User: The target is a peptidase A2 domain-containing protein from the Patescibacteria group: MKFPYLKQPNLLNPQQPWISRPIIPIRISHKNNSLNISALIDSGADFCLFHSEIGRRLDIEIEKGKTLKFFGIEGSPINAHLHLVKIQVIDIDHSVTIPIAFTESPGVVAILGQLGFFDNFRIKFEKDRNIIEVTPVKRK

The starting antibody Fv, with heavy (HC) and light (LC) chains each numbered sequentially, is: VH: QVQLVQSGAEVKKPGASVKVSCKASGYGFTNMIIHWVRQAPGQRPEWMGWIMLPNGATKYSQKFQDRVNLTRDTSASTVFMELINLRFEDTAIYYCIRPYVEKPWGQGTLVTVSS VL: EIVLTQSPLSLPVTLGQPASISCRSSQDLDEDDPFNTFNWFQQRPGQSPRRLIYKISNRDSGVPDRFSGSGSGTDFTLRISRVEAEDIGVYYCMQVTWSGLTFGQGTRLEIK

Modelled complex:
């Protein structure tokens, strides 16, 4: 399945006024709840990281997930909670259950990373052609 | 796609400190977990700690927790490993690692502690 | 705290013959945590380690199909069905957990 990049203004760098992002539509589901969101495909991400509000909209009990506890250099605690969540890339008739870490960190919306997403999908980035090709990986 | 590129070799005296950088080159973002290991000649790799790039969260090996400091610069997609109070036995190749990707290891940074 | 024990530590092999390396963990791998994984690496002289197998049995792209990984719980095996001259090097098992990276002692594969 082929998707276009999303062009966004680059307000912090006048030398490059536009930035194209590999953002794709997905359906995310938990039990009887689902919603459609836009998620960033990020090969530089080691795991999927979503804002906790997305999980709450799916009626996920965020704090019941396995806690990922971290301390920054400043000593502040930073928490994320891991849940298994079903996703479907829109227009691909293939659903997978993947681990998603939910965090309250501002600036995080929905990032698809190596663990879970790239485990299940082959991604071909053709930015010069404005094409992202997403193909389910055959598991065996 | 994303490669880990480390700073060059270092020669240090005992009691000094060293700071090794690890840059994620490519179109990646800051959502990474970077581990640091060292490998002394003829020995297995030895884990020193990890840092989570987006938030700066860290965990250290008990052996190194008093001498190692991991930091990051998210705008440059770079992490730093600082080892203080160097000893001769700290002579090793130091690697940054992303353990969940096909090419997990940086190219390595030789740190030689010599008087 | 977790200890990985490789066997054998030295493995001389005739070209074209199979080779097998075992790795035993002091603790079960909690496979329900997706951040936990078990990998095999090859380190050729003068080079950084190269990942061969991830998540116990998955070959990386570009790794010859003569390499295979298997195991569960505490016991894991790397198998080379037909050793070639390019396979010379040290092989490490490695386990990833939130407690860090744990490496086996390494197995030096040599041609007889």
């Amino acid at each position: 399945m082929k998707f276009p990049y999303l062009k966004q203004p680059n307000l912090l760098n006048p030398q490059q006024p536009w930035i194209s992002r590999p953002i794709i539509p997905i359906r995310i589901s938990h039990k009887n709840n689902s919603l459609n969101i836009s998620a960033l495909i990020d090969s530089g991400a080691d795991f999927c990281l979503f804002h906790s509000e997305i999980g709450r909209r799916l009626d996920i009990e965020i704090e019941k997930g396995k806690t990922l506890k971290f301390f920054g250099i400043e000593g502040s605690p930073i928490n994320a909670h891991l849940h298994l969540v079903k996703i479907q890339v829109i227009d691909i008739d293939h659903s997978v259950t993947i681990p998603i870490a939910f965090t309250e960190s501002p600036g995080v919306v929905a990032i698809l990373g190596q663990l879970g997403f790239f485990d299940n999908f082959r991604i071909k980035f053709e930015k010069d052609r404005n094409i992202i090709e997403v193909t389910p990986v055959k598991r065996k | 796609q994303v490669q880990l590129v480390q700073s060059g070799a270092e020669v240090k005296k005992p009691g000094a400190s060293v700071k090794v950088s690890c840059k994620a080159s490519g179109y990646g973002f800051t959502n990474m977990i970077i581990h640091w290991v060292r490998q002394a000649p003829g020995q297995r790799p030895e884990w020193m700690g990890w840092i989570m790039l987006p938030n700066g969260a860290t965990k250290y090996s008990q052996k190194f927790q008093d001498r190692v400091n991991l930091t990051r610069d998210t705008s440059a997609s770079t992490v730093f490993m600082e080892l203080i109070n160097l000893r001769f036995e700290d002579t090793a190749i130091y690697y940054c690692i992303r353990p969940y990707v096909e090419k997990p290891w940086g190219q390595g940074t030789l740190v030689t502690v010599s008087s | 705290e977790i200890v990985l024990t490789q066997s054998p530590l030295s493995l001389p092999v005739t070209l074209g013959q199979p080779a097998s390396i075992s790795c035993r963990s002091s603790q079960d791998l909690d496979e329900d945590d997706p951040f936990n994984t078990f990998n095999w690496f090859q380190q050729r002289p003068g080079q950084s380690p190269r990942r061969l197998i991830y998540k116990i049995s998955n070959r990386d792209s570009g790794v010859p199909d003569r390499f295979s990984g298997s195991g569960s719980g505490t016991d894991f095996t790397l198998r080379i069905s037909r050793v070639e001259a390019e396979d010379i090097g040290v092989y490490y098992c490695m386990q990833v957990t939130w407690s860090g990276l744990t490496f086996g002692q390494g197995t030096r594969l040599e041609i007889k």

Expert: Every structure and binding effect here is computed, not measured.

User: What does tyrosine in place of LC Lys55 do?

Expert: It comes out behind in the prediction, so lysine stays. Neither this variant nor the start can be placed reliably on the target, leaving no contacts to compare.

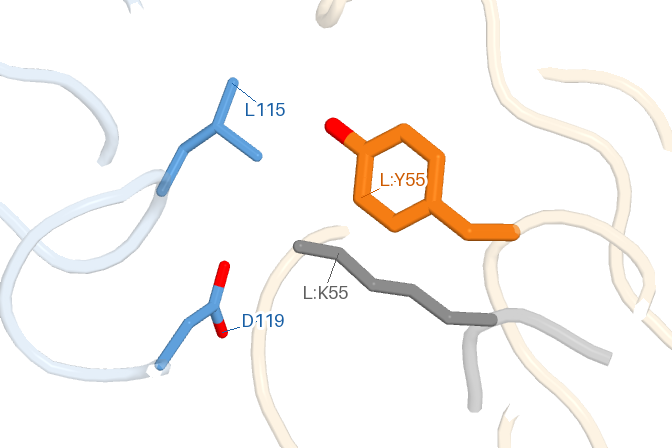
Tyrosine (orange) in place of LC Lys55 (gray), with target Leu115 and Asp119 (blue). Here and below, any dashes link polar atoms that lie close in one sampled model; a bond that most other predictions lack is treated as absent in the text.

User: And valine in place of HC Phe29?

Expert: Predicted binding is stronger, making this the best design so far. The antibody now has a credible position on the target, but the valine makes no lasting contact. It may act indirectly, by shaping its loop.

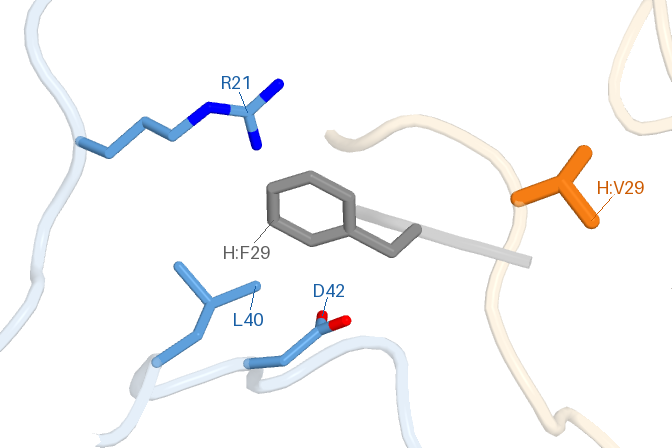
Valine in place of HC Phe29, with target Arg21, Leu40 and Asp42.

User: What about alanine, glycine and phenylalanine in place of HC Met52, Ala57 and Tyr100?

Expert: Together they are predicted to diminish binding and are dropped. Beforehand, HC Met52 touches target Phe70, HC Ala57 meets Phe70 and Phe71, and HC Tyr100 meets Asp46 and Leu115. The variant's placement is uncertain, and no single swap can be blamed.

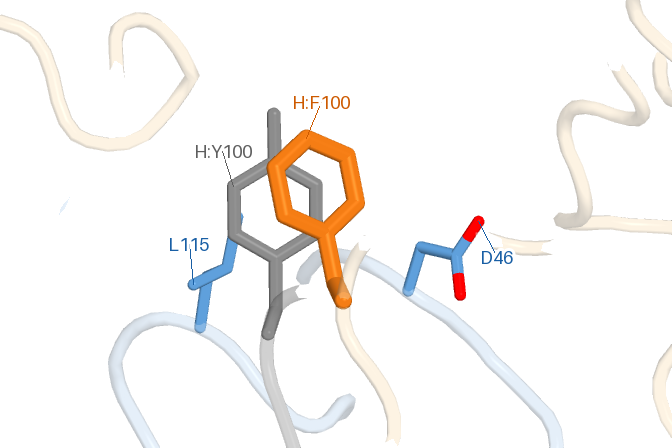
Phenylalanine in place of HC Tyr100, with target Asp46 and Leu115.

User: Glutamine in place of HC Met32?

Expert: Predicted binding is much weaker, so methionine stays. It rests against target Gly44, whereas glutamine yields no dependable complex. The two are similar in size, suggesting that this spot prefers a nonpolar side chain.

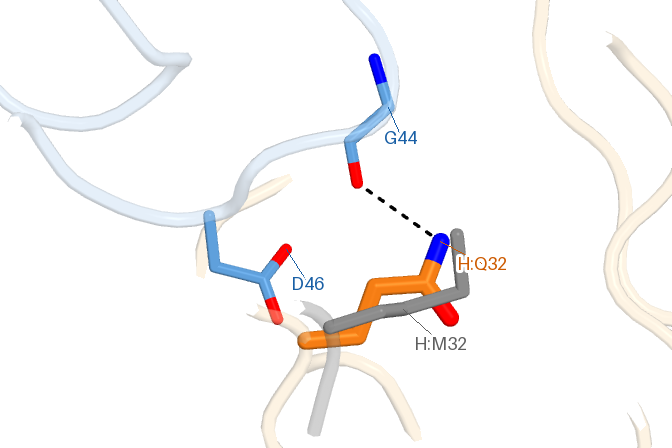
Glutamine in place of HC Met32, with target Gly44 and Asp46.

User: How does valine in place of LC Pro34 fare?

Expert: It comes out behind in the prediction and is discarded. Proline nestles against target Leu82 and Pro99, while with valine the binding position is unclear. Both are nonpolar, so proline's shape or rigidity may be what matters.

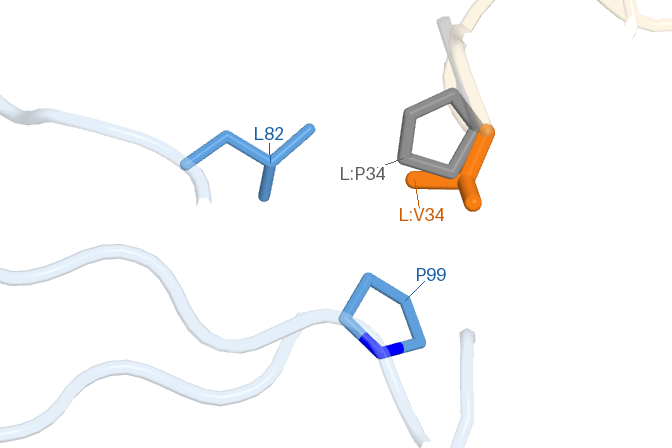
Valine in place of LC Pro34, with target Leu82 and Pro99.

User: Glutamate in place of LC Trp98?

Expert: This swap is predicted to boost binding greatly and is kept. Tryptophan touches only target Phe70. Glutamate retains that contact, forms a salt bridge with target Lys66, and lies against Lys69 while hydrogen-bonding to its backbone. A negative charge plausibly suits these lysines. Elsewhere, HC Thr30 and Asn55 gain hydrogen bonds to the target backbone at Ala45 and Phe70 respectively, and LC Phe35 also reaches Phe70.

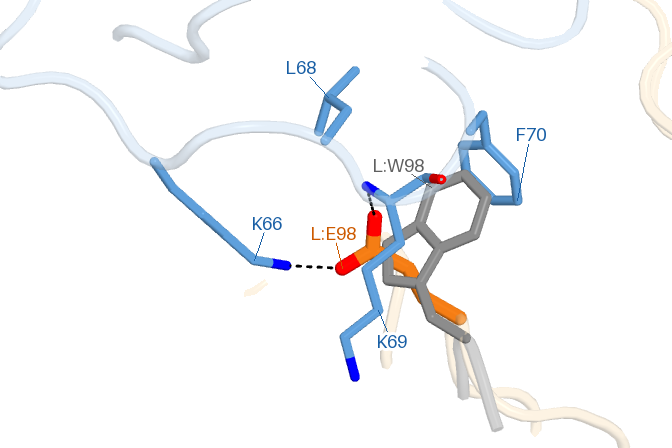
Glutamate in place of LC Trp98, with target Lys66, Leu68, Lys69 and Phe70.

User: Valine in place of HC Thr30, with phenylalanine and arginine in place of LC Asn58 and Ser99?

Expert: The variant falls far behind in the prediction and is set aside. HC position 30 loses hydrogen bonds to target Asp42 and Ala45, with valine simply touching Ile111. LC Arg99 loses serine's bond to target Lys69, and several other contacts vanish. LC Phe58 lies closer against target Arg139, apparently too little to offset the losses.

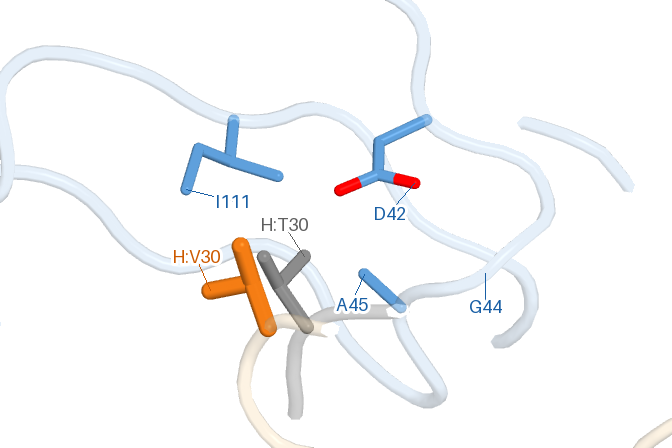
Valine in place of HC Thr30, with target Asp42, Gly44, Ala45 and Ile111.

User: Glutamate in place of HC Tyr27, and alanines in place of HC Asn31 and Val101?

Expert: Predicted binding is stronger, and all three carry forward. HC position 27 trades contact with target Pro22 for a salt bridge with Lys127. HC Ala31 no longer reaches target Leu49 but keeps Ala45, Phe47 and a backbone hydrogen bond with Asp46, while HC Ala101 still meets Gln114. HC Val2 gains target Ser43, though HC Thr30 loses its Ala45 bond and HC Tyr100 leaves Asp46. The new charge pair may help, but its effect is not isolated.

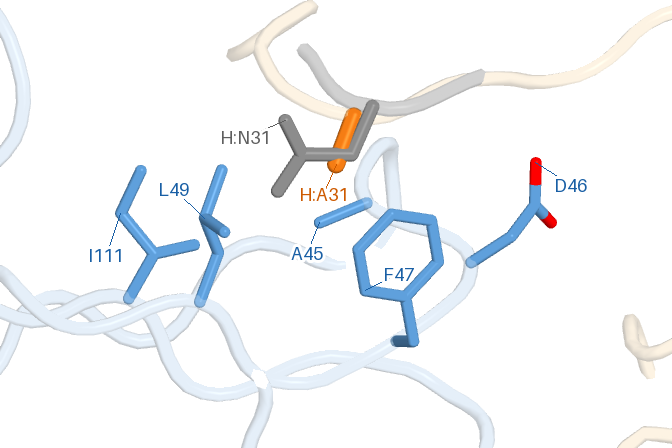
Alanine in place of HC Asn31, with target Ala45, Asp46, Phe47, Leu49 and Ile111.

User: Arginines in place of HC Ala31 and Met32, plus aspartate in place of HC Asn55?

Expert: They are predicted to diminish binding sharply, so none stays. The existing HC residues 31 and 32 hug the target from Gly44 to Phe47, while HC Asn55 bonds to the Phe70 backbone and touches Ile73. No reliable complex emerges afterward, perhaps because long, charged arginines fit poorly so near the target backbone.

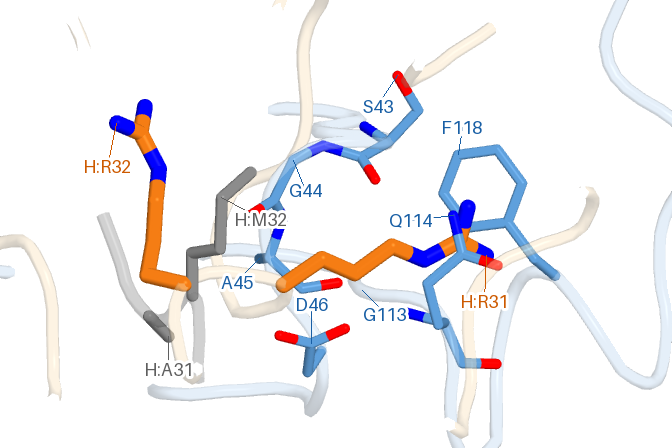
Arginines in place of HC Ala31 and Met32, laid onto the earlier design's pose, with target Gly44, Ala45 and Asp46.

User: Serine and phenylalanine in place of HC Thr30 and Met52, with threonine in place of LC Val96?

Expert: This comes out ahead in the prediction and becomes the best design so far. HC Ser30 gives up target Ile111, but adds a hydrogen bond from its backbone to Asp42 and restores the Ala45 bond. HC Phe52 reaches target Phe47 as well as methionine's partners, Phe70 and Phe71, plausibly a good aromatic match. HC Ile33 gains packing against target Asp46, and HC Val2 loses it against Ser43. LC position 96 has no persistent contact either way. The credit belongs to the set.

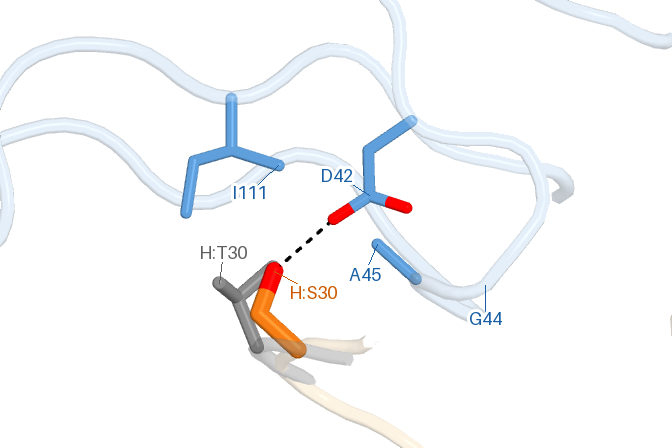
Serine in place of HC Thr30, with target Asp42, Gly44, Ala45 and Ile111.

User: Serine and phenylalanine in place of HC Gly28 and Val29, with valine in place of LC Leu101?

Expert: Predicted binding is essentially unchanged, and the swaps are not adopted. HC Ser28 hydrogen-bonds to target Asp42, which glycine only grazes, but HC Ser30 loses a bond there, possibly cancelling the gain. The other new residues make no stable contact. The contacts do not explain why HC Phe29 is tolerated now.

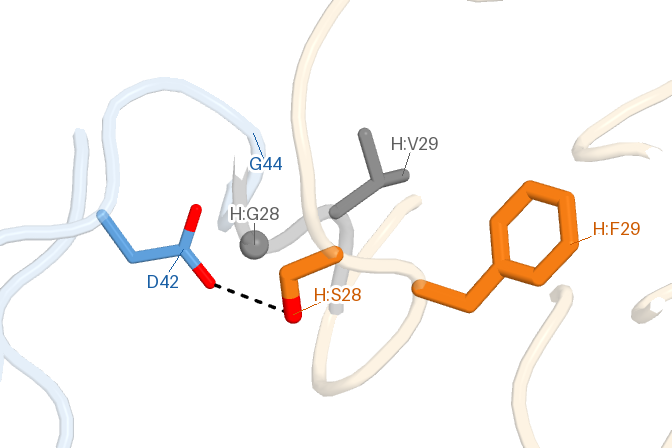
Serine and phenylalanine in place of HC Gly28 and Val29, with target Asp42 and Gly44.

User: Tyrosine and valine in place of HC Gly28 and Met32, with arginine in place of LC Tyr54?

Expert: The prediction comes out about level, so the best design so far stands. HC Tyr28 meets target Arg21 and Pro22 and bonds to the backbone of Ser20 and Gly44. HC Val32 preserves methionine's contact with target Gly44. LC Arg54 exchanges a hydrogen bond to target Arg139 for a salt bridge with Asp119. HC Ile33 and Arg98 lose packing against target Asp46 and Gly44, which may offset the additions.

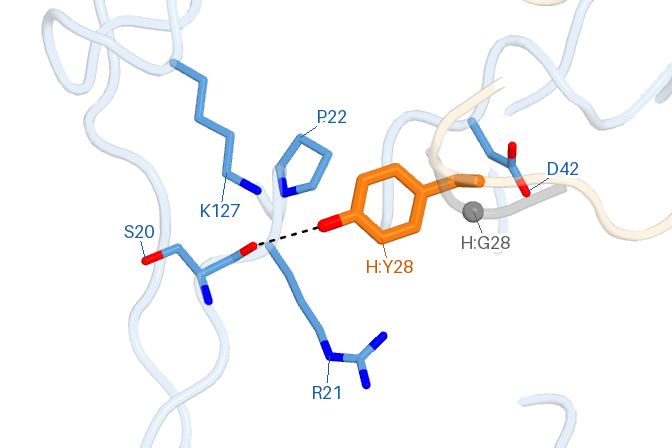
Tyrosine in place of HC Gly28, with target Ser20, Arg21, Pro22, Asp42 and Lys127.

User: Glutamate and leucine in place of HC Gly28 and Gly56, with phenylalanine in place of LC Tyr54?

Expert: Predicted binding hardly moves, and none is kept. HC Glu28 pairs with target Arg21 but sits near the like-charged Asp42, and HC Glu27 loses its salt bridge, so the charge effects may balance. HC Leu56 has no consistent partner, and LC Phe54 touches target Arg139 without tyrosine's hydrogen bond.

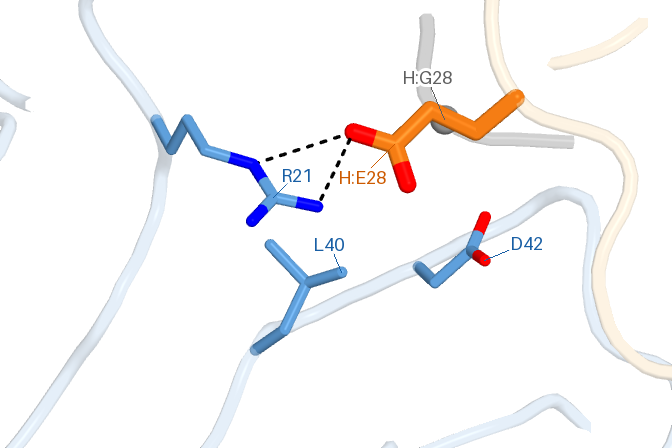
Glutamate in place of HC Gly28, with target Arg21, Leu40 and Asp42.

User: What does isoleucine in place of HC Phe52 do?

Expert: It lands far behind in the prediction, so phenylalanine stays. Isoleucine holds target Phe70 but loses Phe47 and Phe71, and HC Asn55 lets go of Phe70 and Ile73. New contacts with target Ser43 and Lys140 do not compensate. Being hydrophobic seems insufficient, as a short, branched side chain probably cannot span this cluster.

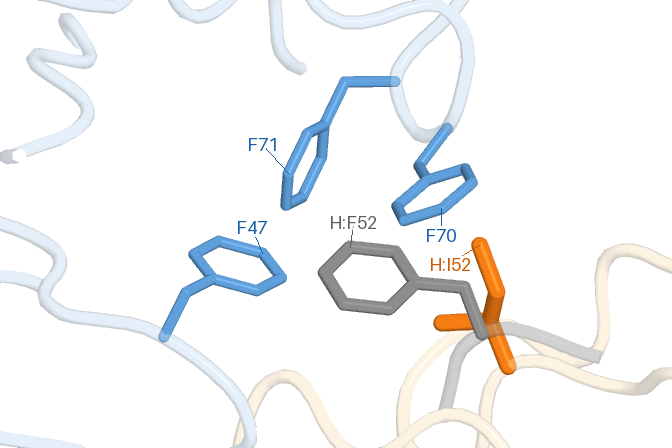
Isoleucine in place of HC Phe52, with target Phe47, Phe70 and Phe71.

User: Glutamine and valine in place of HC Phe52 and Ala101, with glycine in place of LC Glu98?

Expert: Predicted binding is far weaker, and the variant is dropped. It has no trustworthy placement. Removing the aromatic ring and a charge partner of target Lys66 is a likely cause, though the swap beside target Gln114 could contribute.

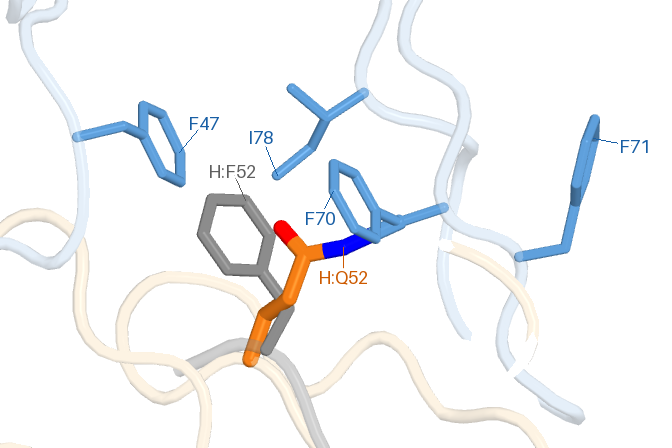
Glutamine in place of HC Phe52, with target Phe47, Phe70, Phe71 and Ile78.

User: Phenylalanine, arginine and asparagine in place of HC Glu27, Val29 and Arg98?

Expert: These are predicted to diminish binding greatly and are left out. Beforehand, HC Glu27 pairs with target Lys127, HC Val29 brushes Asp42 and Gly44, and HC Arg98 pairs with Asp46 while engaging Ser43 and Gly44. The new arrangement is uncertain, but forfeiting those salt bridges may be costly.

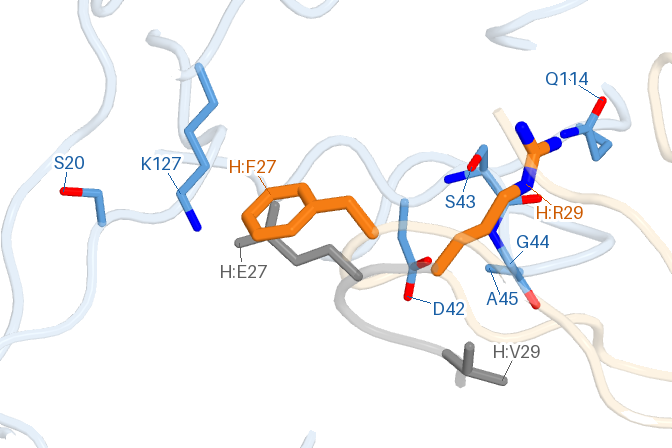
Arginine and phenylalanine in place of HC Val29 and Glu27, laid onto the earlier design's pose, with target Asp42, Gly44 and Lys127.

User: Methionine in place of HC Phe52, with glutamate and serine in place of LC Asp33 and Phe35?

Expert: The set comes out far behind in the prediction and is not kept. Beforehand, HC Phe52 spans the aromatic cluster, LC Asp33 pairs with target Lys66, and LC Phe35 sits among target Phe47, Leu68, Phe70, Leu82 and Leu115. The variant cannot be positioned reliably. Small, polar serine probably leaves that hydrophobic patch unfilled, though its share is not isolated.

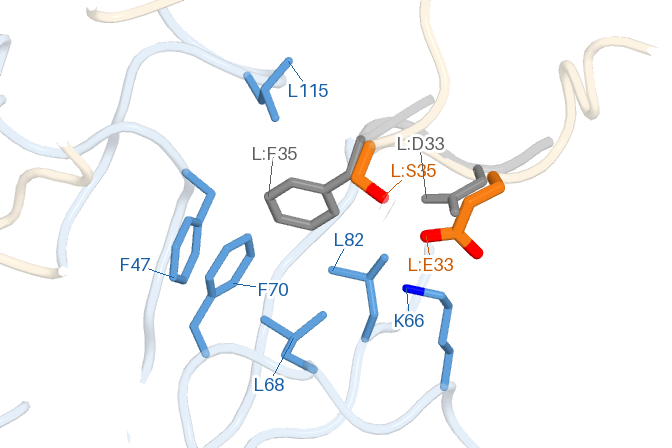
Serine and glutamate in place of LC Phe35 and Asp33, laid onto the earlier design's pose, with target Phe47, Lys66, Leu68, Phe70, Leu82 and Leu115.

User: Which design is best overall?

Expert: The one carrying HC Glu27, Val29, Ser30, Ala31, Phe52 and Ala101 with LC Thr96 and Glu98. Its predicted binding is far stronger than the start's, and its interface is modelled with confidence: VH: QVQLVQSGAEVKKPGASVKVSCKASGEGVSAMIIHWVRQAPGQRPEWMGWIFLPNGATKYSQKFQDRVNLTRDTSASTVFMELINLRFEDTAIYYCIRPYAEKPWGQGTLVTVSS VL: EIVLTQSPLSLPVTLGQPASISCRSSQDLDEDDPFNTFNWFQQRPGQSPRRLIYKISNRDSGVPDRFSGSGSGTDFTLRISRVEAEDIGVYYCMQTTESGLTFGQGTRLEIK

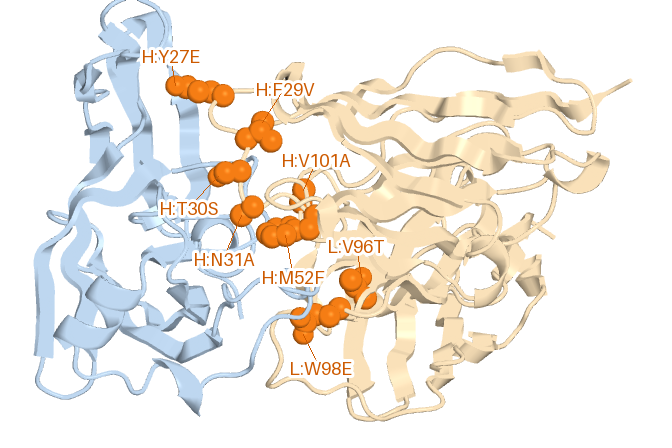
The final complex, with the target pale blue, the antibody pale orange and side chains that differ from the start as orange spheres.

User: What does this target want from a binder?

Expert: The predictions favor aromatic rings at HC 52 and LC 35 against the target's hydrophobic patch around Phe47 and Phe70, with proline at LC 34. Along target Asp42 to Phe47, they favor backbone hydrogen bonds from small residues at HC 30 and 31, and a nonpolar side chain at HC 32.

They also favor complementary charges, most clearly LC Glu98 facing target Lys66. LC Asp33 shares that lysine, while HC Glu27, HC Arg98 and LC Lys55 pair with target Lys127, Asp46 and Asp119 respectively.

Single swaps argue against glutamine at HC 32, isoleucine at HC 52, valine at LC 34 and tyrosine at LC 55. Combined swaps caution, less certainly, against arginines at HC 31 and 32 or removing the rings and salt bridges. Variants that add contacts at HC 28 while losing others bring no predicted gain.